The target, a putative regulatory protein, has the sequence: MAINDNINKILRDRDLKAWKLAKEIGVDSGNLYAILRGENKNPTIDTLIKIADYLDITLDELVGR

The starting binder, an antibody Fv, has the sequence: VH: QVQLQESGPGLVKPSQTLSLTCSFSGFSDPTSGMNVGWIRQPSGKGLEWLAHIWWDGNTEYNPSLKSRLTISKDTSKNQVSLKITSVTAADTAVYFCAHLDSETLTFAYWGQGTLVTVSS VL: DIQMTQSTSSLSASVGDRVTITCRASQSINNMLNWYQQKPGKAVKLLIYWTSSLQSGVPSRFSGSGSGTDYTLTISSLQQEDFATYFCQQSSSGTLTFGQGTKLEIK

Predicted starting complex, target first:
Amino acid sequence: MAINDNINKILRDRDLKAWKLAKEIGVDSGNLYAILRGENKNPTIDTLIKIADYLDITLDELVGR
Amino acid sequence: QVQLQESGPGLVKPSQTLSLTCSFSGFSDPTSGMNVGWIRQPSGKGLEWLAHIWWDGNTEYNPSLKSRLTISKDTSKNQVSLKITSVTAADTAVYFCAHLDSETLTFAYWGQGTLVTVSS
Amino acid sequence: DIQMTQSTSSLSASVGDRVTITCRASQSINNMLNWYQQKPGKAVKLLIYWTSSLQSGVPSRFSGSGSGTDYTLTISSLQQEDFATYFCQQSSSGTLTFGQGTKLEIK
Repeated sequence: MAINDNINKILRDRDLKAWKLAKEIGVDSGNLYAILRGENKNPTIDTLIKIADYLDITLDELVGR
Repeated sequence: QVQLQESGPGLVKPSQTLSLTCSFSGFSDPTSGMNVGWIRQPSGKGLEWLAHIWWDGNTEYNPSLKSRLTISKDTSKNQVSLKITSVTAADTAVYFCAHLDSETLTFAYWGQGTLVTVSS
Repeated sequence: DIQMTQSTSSLSASVGDRVTITCRASQSINNMLNWYQQKPGKAVKLLIYWTSSLQSGVPSRFSGSGSGTDYTLTISSLQQEDFATYFCQQSSSGTLTFGQGTKLEIK
């Protein structure tokens, strides 16, 4: 499963808005929305860690392995 | 029908606090209507974003004006208010409220605007 | 803080012309670029979001393109009702900054 599909599913399941995720983890909305739209297929490991930490999941869960 | 309407004092004296209210209706989800931003336009000039508030109470302010701005909501009245302290003639403008779409991050629906003049 | 620059403040064109309006961001905004139309006496109208997505009810003669820092709005065949001021606006950061506007005057 692609990273963007997995993150979008988690956001829907938790009723968590993308703008709020971006604000809470301290990334620009443009950067996060590019990931969620599938336009950025190579997010930095730092960004992935911030997402995983906020969602309280492992990196393996985030990337779907 | 989504509608937003600004209400303001028309005339404010320098050094006073400008208070504006945005009343909104027509949203199928009432909490979506609380996603409101304020934008102003001095005569003959461009648009300047001032602040916005989300339905959950989160706010963002224009950094150049942040010390003078307060945005707030009254959920029971479907209203969002903006206060600007210590006004000067530079605050004379048409003030708009607009609905901020949470999925696209756009100002999707705008009020008609209300003119505020700062003058002695 | 991301600054948006519309280098042309005023533009004249005839009905039927193809018109382009440009917008530049001070840093990459990842296609989070919106276009608005303002006509005297009317509410401001969202035309395009995310660079190229056409808002519902907006005529197909309007289109948008760009990436990184450089974006354009195109009107493919200018109509009399397109006389207006056009603003770009970025949604990439937590601040939502506008360009200073381009006034389109129809000859």

The site is largely helical. On one side, target Trp19 lies among Lys17, Lys20 and Lys23. The heavy chain packs around this tryptophan with CDR-H2 and pairs the three lysines with its Glu103, Asp56 and Glu60, respectively. On the other side, the light chain covers the target surface from Ser29 to Arg37, sharing Tyr33 with CDR-H3. Residues are numbered sequentially along each chain, not by an antibody convention. All structures and outcomes described here are computed predictions, and none has been measured in an experiment.

The first mutant, with glycine in place of heavy Trp55, outperforms the starting design in silico. Neither residue makes a lasting contact with the target, so any benefit is presumably indirect, perhaps through the way CDR-H2 positions its neighbouring residues. The mutant becomes the parent sequence, on which further mutations are made.

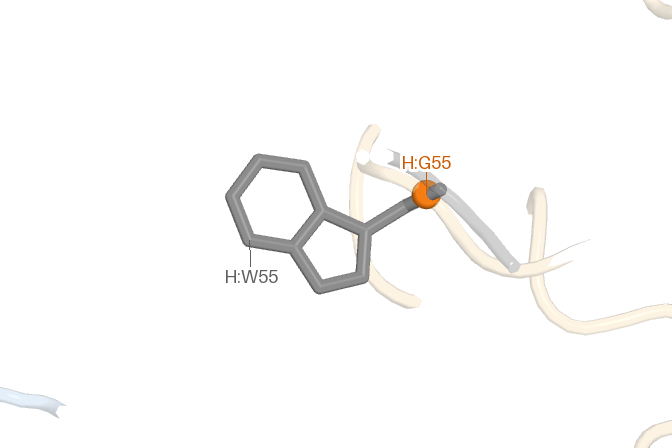
Glycine in place of heavy Trp55, with no target residue near enough to draw; close-ups show old side chains in gray, new ones in orange and target residues in blue. Dashes in these pictures mark polar contacts in a single prediction; the description keeps to bonds found in a majority of the models.

Glycine in place of heavy Asp56, together with tryptophan in place of light Ser92, is predicted to diminish binding sharply. In the parent sequence, heavy Asp56 rests against target Trp19 and forms a salt bridge with Lys20, while light Ser92 in CDR-L3 makes backbone hydrogen bonds with target Ser29 and Gly30. The mutant cannot be placed reliably on the target, and the two effects cannot be separated.

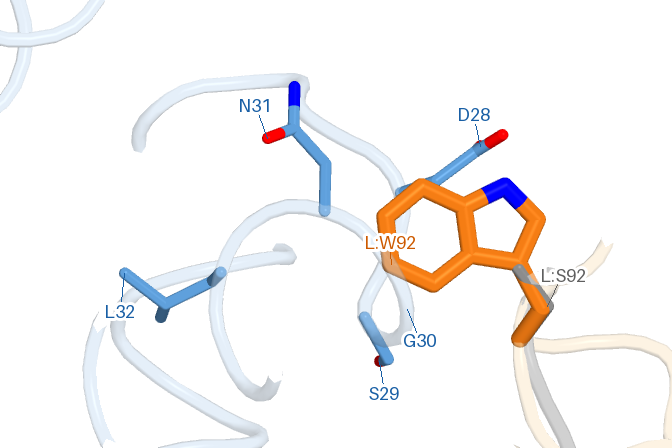
Tryptophan in place of light Ser92, laid onto the parent pose beside target Asp28 through Leu32.

With tyrosine in place of light Trp50 and threonine in place of light Ser92, the predicted effect is strongly negative. Light Trp50, in CDR-L2, lies against target Tyr33 and Arg37 in the parent sequence, but no dependable complex emerges for the mutant. The smaller ring could be responsible, as could a branched side chain beside the backbone bonds of CDR-L3.

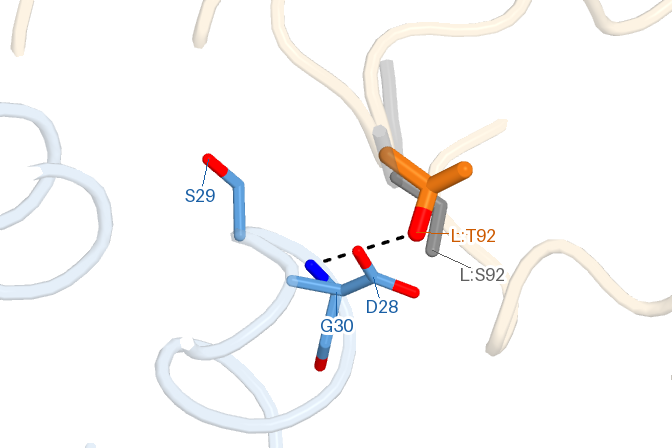
Threonine in place of light Ser92, with target Asp28, Ser29 and Gly30.

Asparagine in place of heavy Asp56 is predicted to be severely damaging. The binding arrangement becomes uncertain, although the amide has nearly the same size and shape as the carboxylate. This suggests that the position needs its negative charge, which pairs with target Lys20.

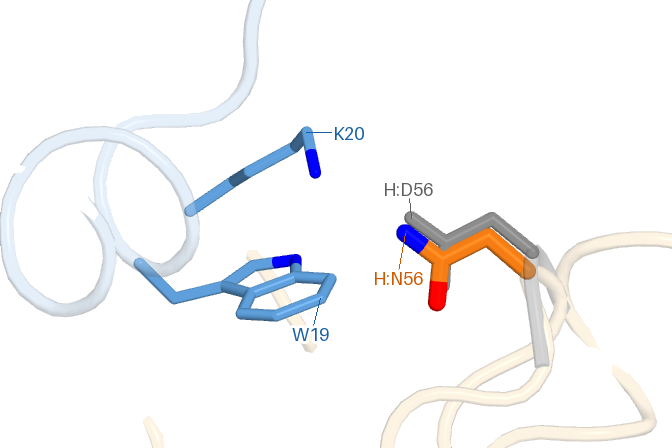
Asparagine in place of heavy Asp56, beside target Trp19 and Lys20.

A mutant with tyrosine in place of heavy Glu103 and glycine in place of heavy Leu105 underperforms by a wide margin in silico. CDR-H3 gives up both the acid that pairs with target Lys17 and the side chain that meets target Tyr33. No trustworthy structure results, and either loss could account for the decline.

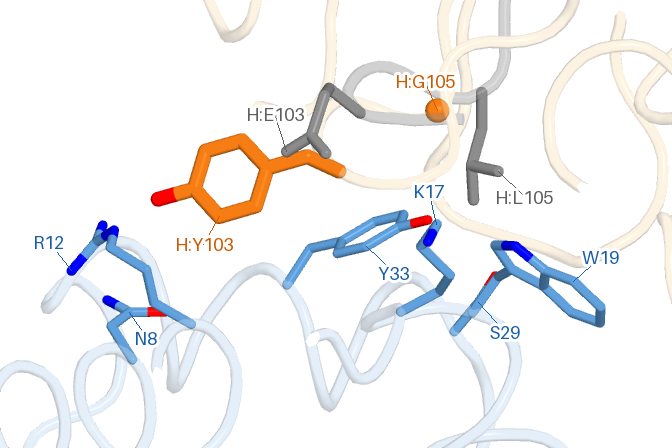
Tyrosine in place of heavy Glu103 and glycine in place of heavy Leu105, near target Lys17, Trp19 and Tyr33.

Threonine in place of heavy Leu105, on its own, is predicted to diminish binding greatly. Leucine offers a nonpolar surface to the ring of target Tyr33, and with the shorter, more polar threonine the antibody has no well-defined position. Hydrophobic reach therefore appears to matter here.

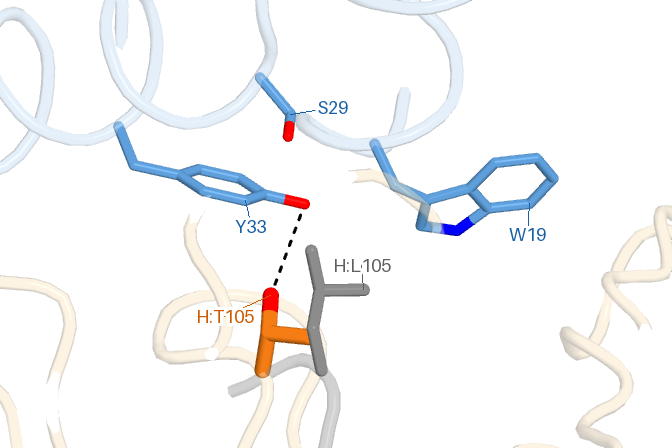
Threonine in place of heavy Leu105, with target Trp19, Ser29 and Tyr33.

Aspartate in place of heavy Asn58, combined with phenylalanine in place of light Leu96, is predicted to boost binding. The asparagine touches target Trp19 and hydrogen-bonds to Lys23. The aspartate keeps that packing, adds packing against Lys23 and forms salt bridges with both Lys20 and Lys23, plausibly outweighing the nearby negative charge of target Glu24. Light position 96 has no stable target contact with either residue, and light Trp50 loses its contact with target Tyr33. The salt bridges are an attractive explanation, but neither mutation is tested alone. Both enter the parent sequence.

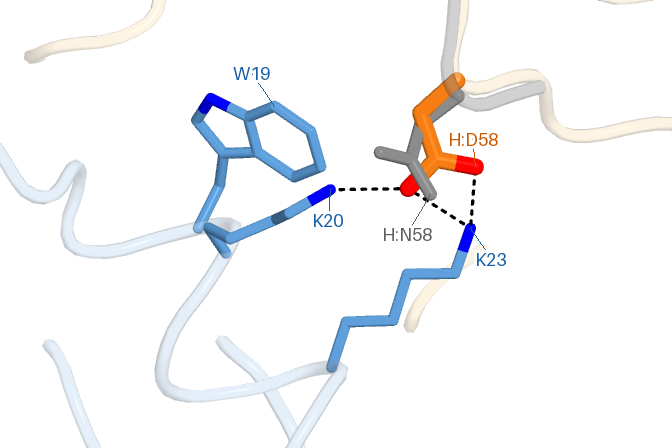
Aspartate in place of heavy Asn58, beside target Trp19, Lys20 and Lys23.

For glycine in place of light Asn30 with valine in place of light Asn31, the predicted effect is large and negative. Light Asn30 packs against target Gly30 and uses its backbone to hydrogen-bond to Arg37, whereas glycine maintains neither contact. Light position 31 only grazes target Arg37 and Glu39 either way. Heavy Asp56 also loses its packing against target Trp19, so the disturbance may spread beyond CDR-L1.

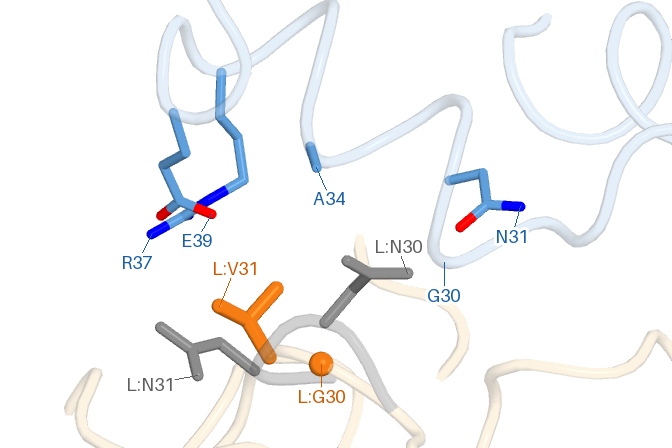
Glycine and valine in place of light Asn30 and Asn31, with target Gly30, Asn31, Ala34, Arg37 and Glu39.

The mutant carrying tryptophan in place of heavy Asp56 underperforms severely in silico. The indole makes no persistent target contact, forfeiting both the Lys20 salt bridge and the Trp19 packing. Bulk seems no substitute for a small acid.

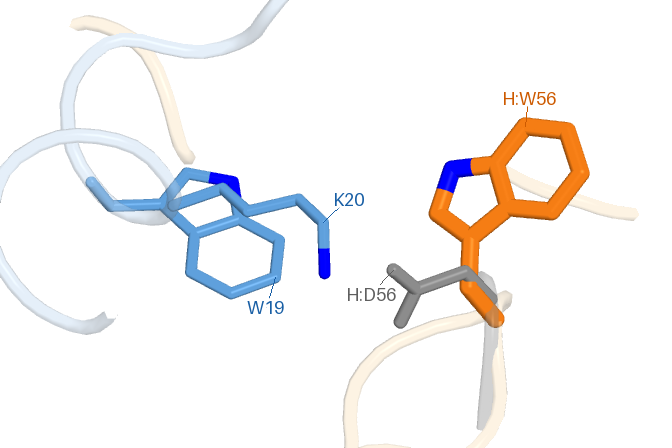
Tryptophan in place of heavy Asp56, with target Trp19 and Lys20.

Alanine in place of heavy Ser102 and phenylalanine in place of light Asn31 are together predicted to be highly damaging. The alanine retains the backbone hydrogen bond to target Tyr33, the phenylalanine still just brushes target Arg37 and Glu39, and light Asn30 gains a hydrogen bond to target Asn31. These contacts do not explain the result.

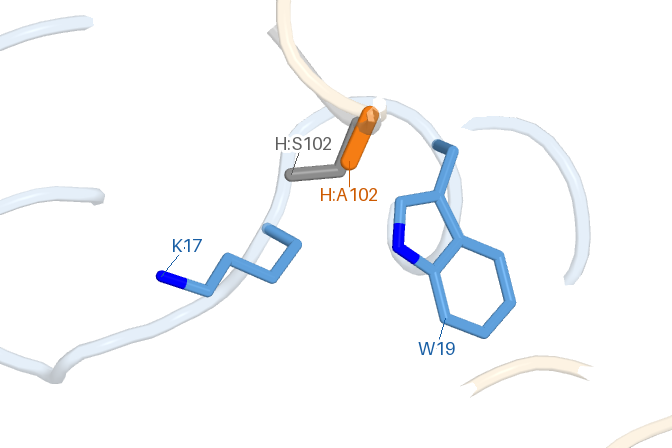
Alanine in place of heavy Ser102, near target Lys17 and Trp19.

Aspartate in place of heavy Asn35 is predicted to be advantageous. This CDR-H1 position has no sustained contact with the target before or after. Added negative charge might suit the lysine-rich site at a distance, but that is conjecture. The mutation joins the parent sequence.

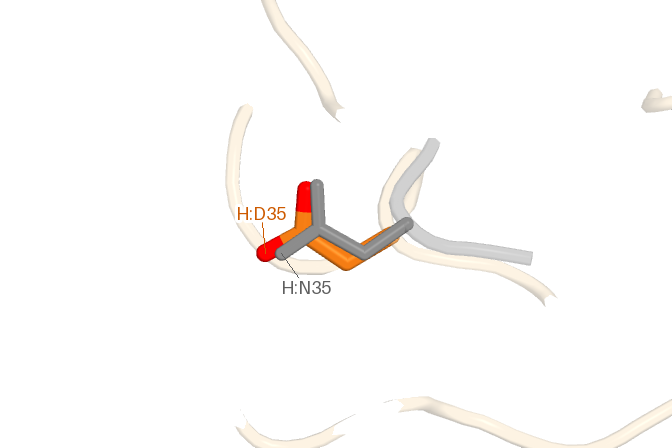
Aspartate in place of heavy Asn35, with no target residue close enough to show.

With glutamate in place of light Trp50, the predicted effect is negative. The indole lies against target Arg37, which glutamate scarcely reaches despite its complementary charge. Light Met32 also loses its packing against target Gly30, though light Asn30 gains a hydrogen bond to target Asn31. This arginine appears better served by a broad ring than by an acid.

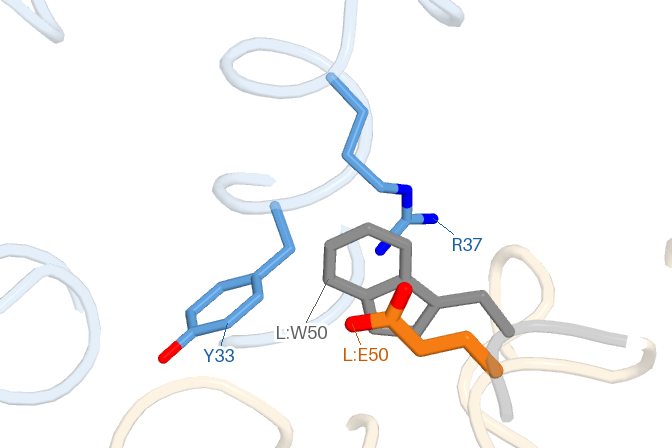
Glutamate in place of light Trp50, with target Tyr33 and Arg37.

Tyrosine in place of light Met32 is predicted to diminish binding steeply. Both side chains pack against target Gly30 and Tyr33, but in the mutant light Asn30 loses its backbone hydrogen bond to target Arg37. The rigid ring may displace CDR-L1 where flexible methionine fits.

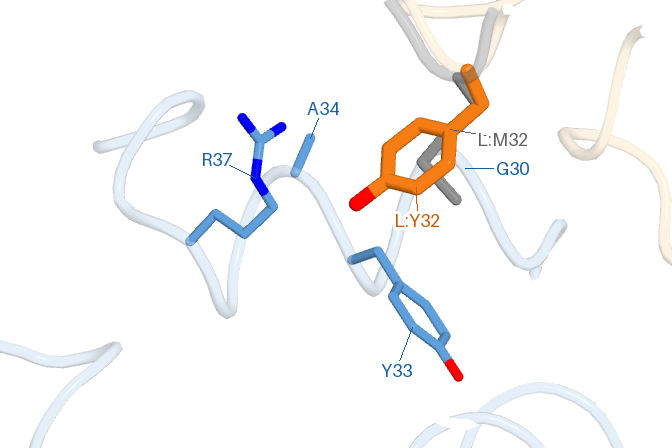
Tyrosine in place of light Met32, among target Gly30, Tyr33, Ala34 and Arg37.

As a single mutation, tyrosine in place of light Trp50 underperforms in silico. The phenol keeps the contact with target Arg37 and adds packing and a hydrogen bond to Glu39. However, light Asn30 trades its backbone bond to target Arg37 for a hydrogen bond to target Asn31, and light Met32 loses touch with target Gly30. The new contacts apparently fail to repay those losses.

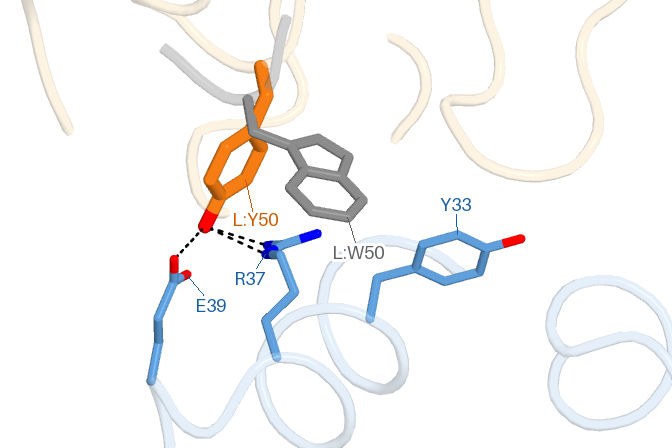
Tyrosine in place of light Trp50, with target Tyr33, Arg37 and Glu39.

Tyrosine in place of light Ser92 is predicted to be tolerated, with essentially no change. The backbone bonds to target Ser29 and Gly30 persist, while the tyrosine packs against target Asp28, Gly30 and Asn31 and hydrogen-bonds to the last. Light Asn30 exchanges its packing against target Gly30 for a hydrogen bond to that residue's backbone. The extra contacts bring no clear computed advantage, and the parent sequence keeps serine.

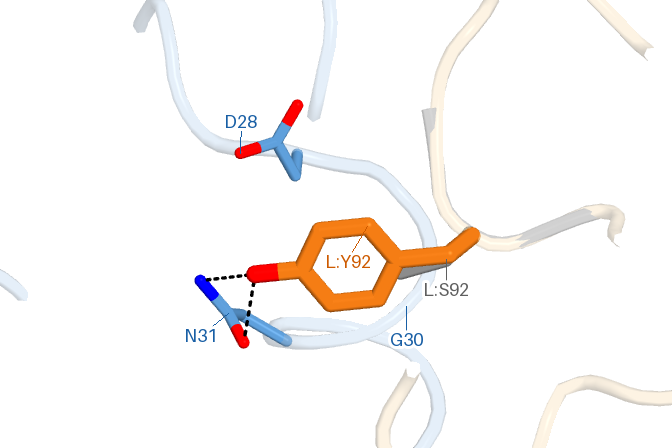
Tyrosine in place of light Ser92, beside target Asp28, Gly30 and Asn31.

The best design of the series carries heavy Asp35, Gly55 and Asp58 with light Phe96. It far outperforms the starting design in silico, and its interface is modelled with confidence.

Its sequence is: VH: QVQLQESGPGLVKPSQTLSLTCSFSGFSDPTSGMDVGWIRQPSGKGLEWLAHIWGDGDTEYNPSLKSRLTISKDTSKNQVSLKITSVTAADTAVYFCAHLDSETLTFAYWGQGTLVTVSS VL: DIQMTQSTSSLSASVGDRVTITCRASQSINNMLNWYQQKPGKAVKLLIYWTSSLQSGVPSRFSGSGSGTDYTLTISSLQQEDFATYFCQQSSSGTFTFGQGTKLEIK

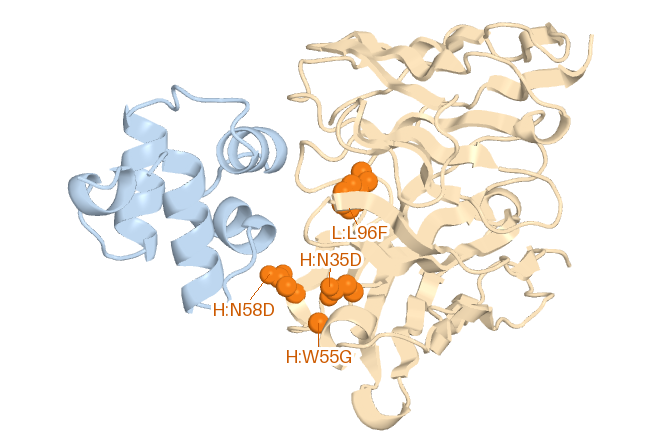
The whole final complex, with the target in pale blue, the binder in pale orange and side chains that differ from the start as orange spheres.

Against this target, the predictions favor an acidic CDR-H2, with heavy Asp56, Asp58 and Glu60 facing target Lys20 and Lys23, and heavy Trp54 joining the two aspartates around target Trp19. The rest of the site calls for fitted nonpolar side chains: heavy Leu105 on target Tyr33, flexible light Met32 on target Gly30 and Tyr33, and the broad ring of light Trp50 on target Arg37. Backbone hydrogen bonds run from heavy Ser102 to target Tyr33, from light Asn30 to target Arg37, and from light position 92, which accepts serine or tyrosine, to target Ser29 and Gly30. Light Asn31 adds a hydrogen bond to target Glu39. Away from direct contact, glycine is preferred at heavy position 55 and aspartate at heavy position 35.

The predictions disfavor removing the charge of heavy Asp56, shortening heavy Leu105, putting tyrosine in place of light Met32 or exchanging light Trp50 for a smaller ring or an acid. They also caution against judging a mutation by the contacts it adds without checking those its neighbours lose.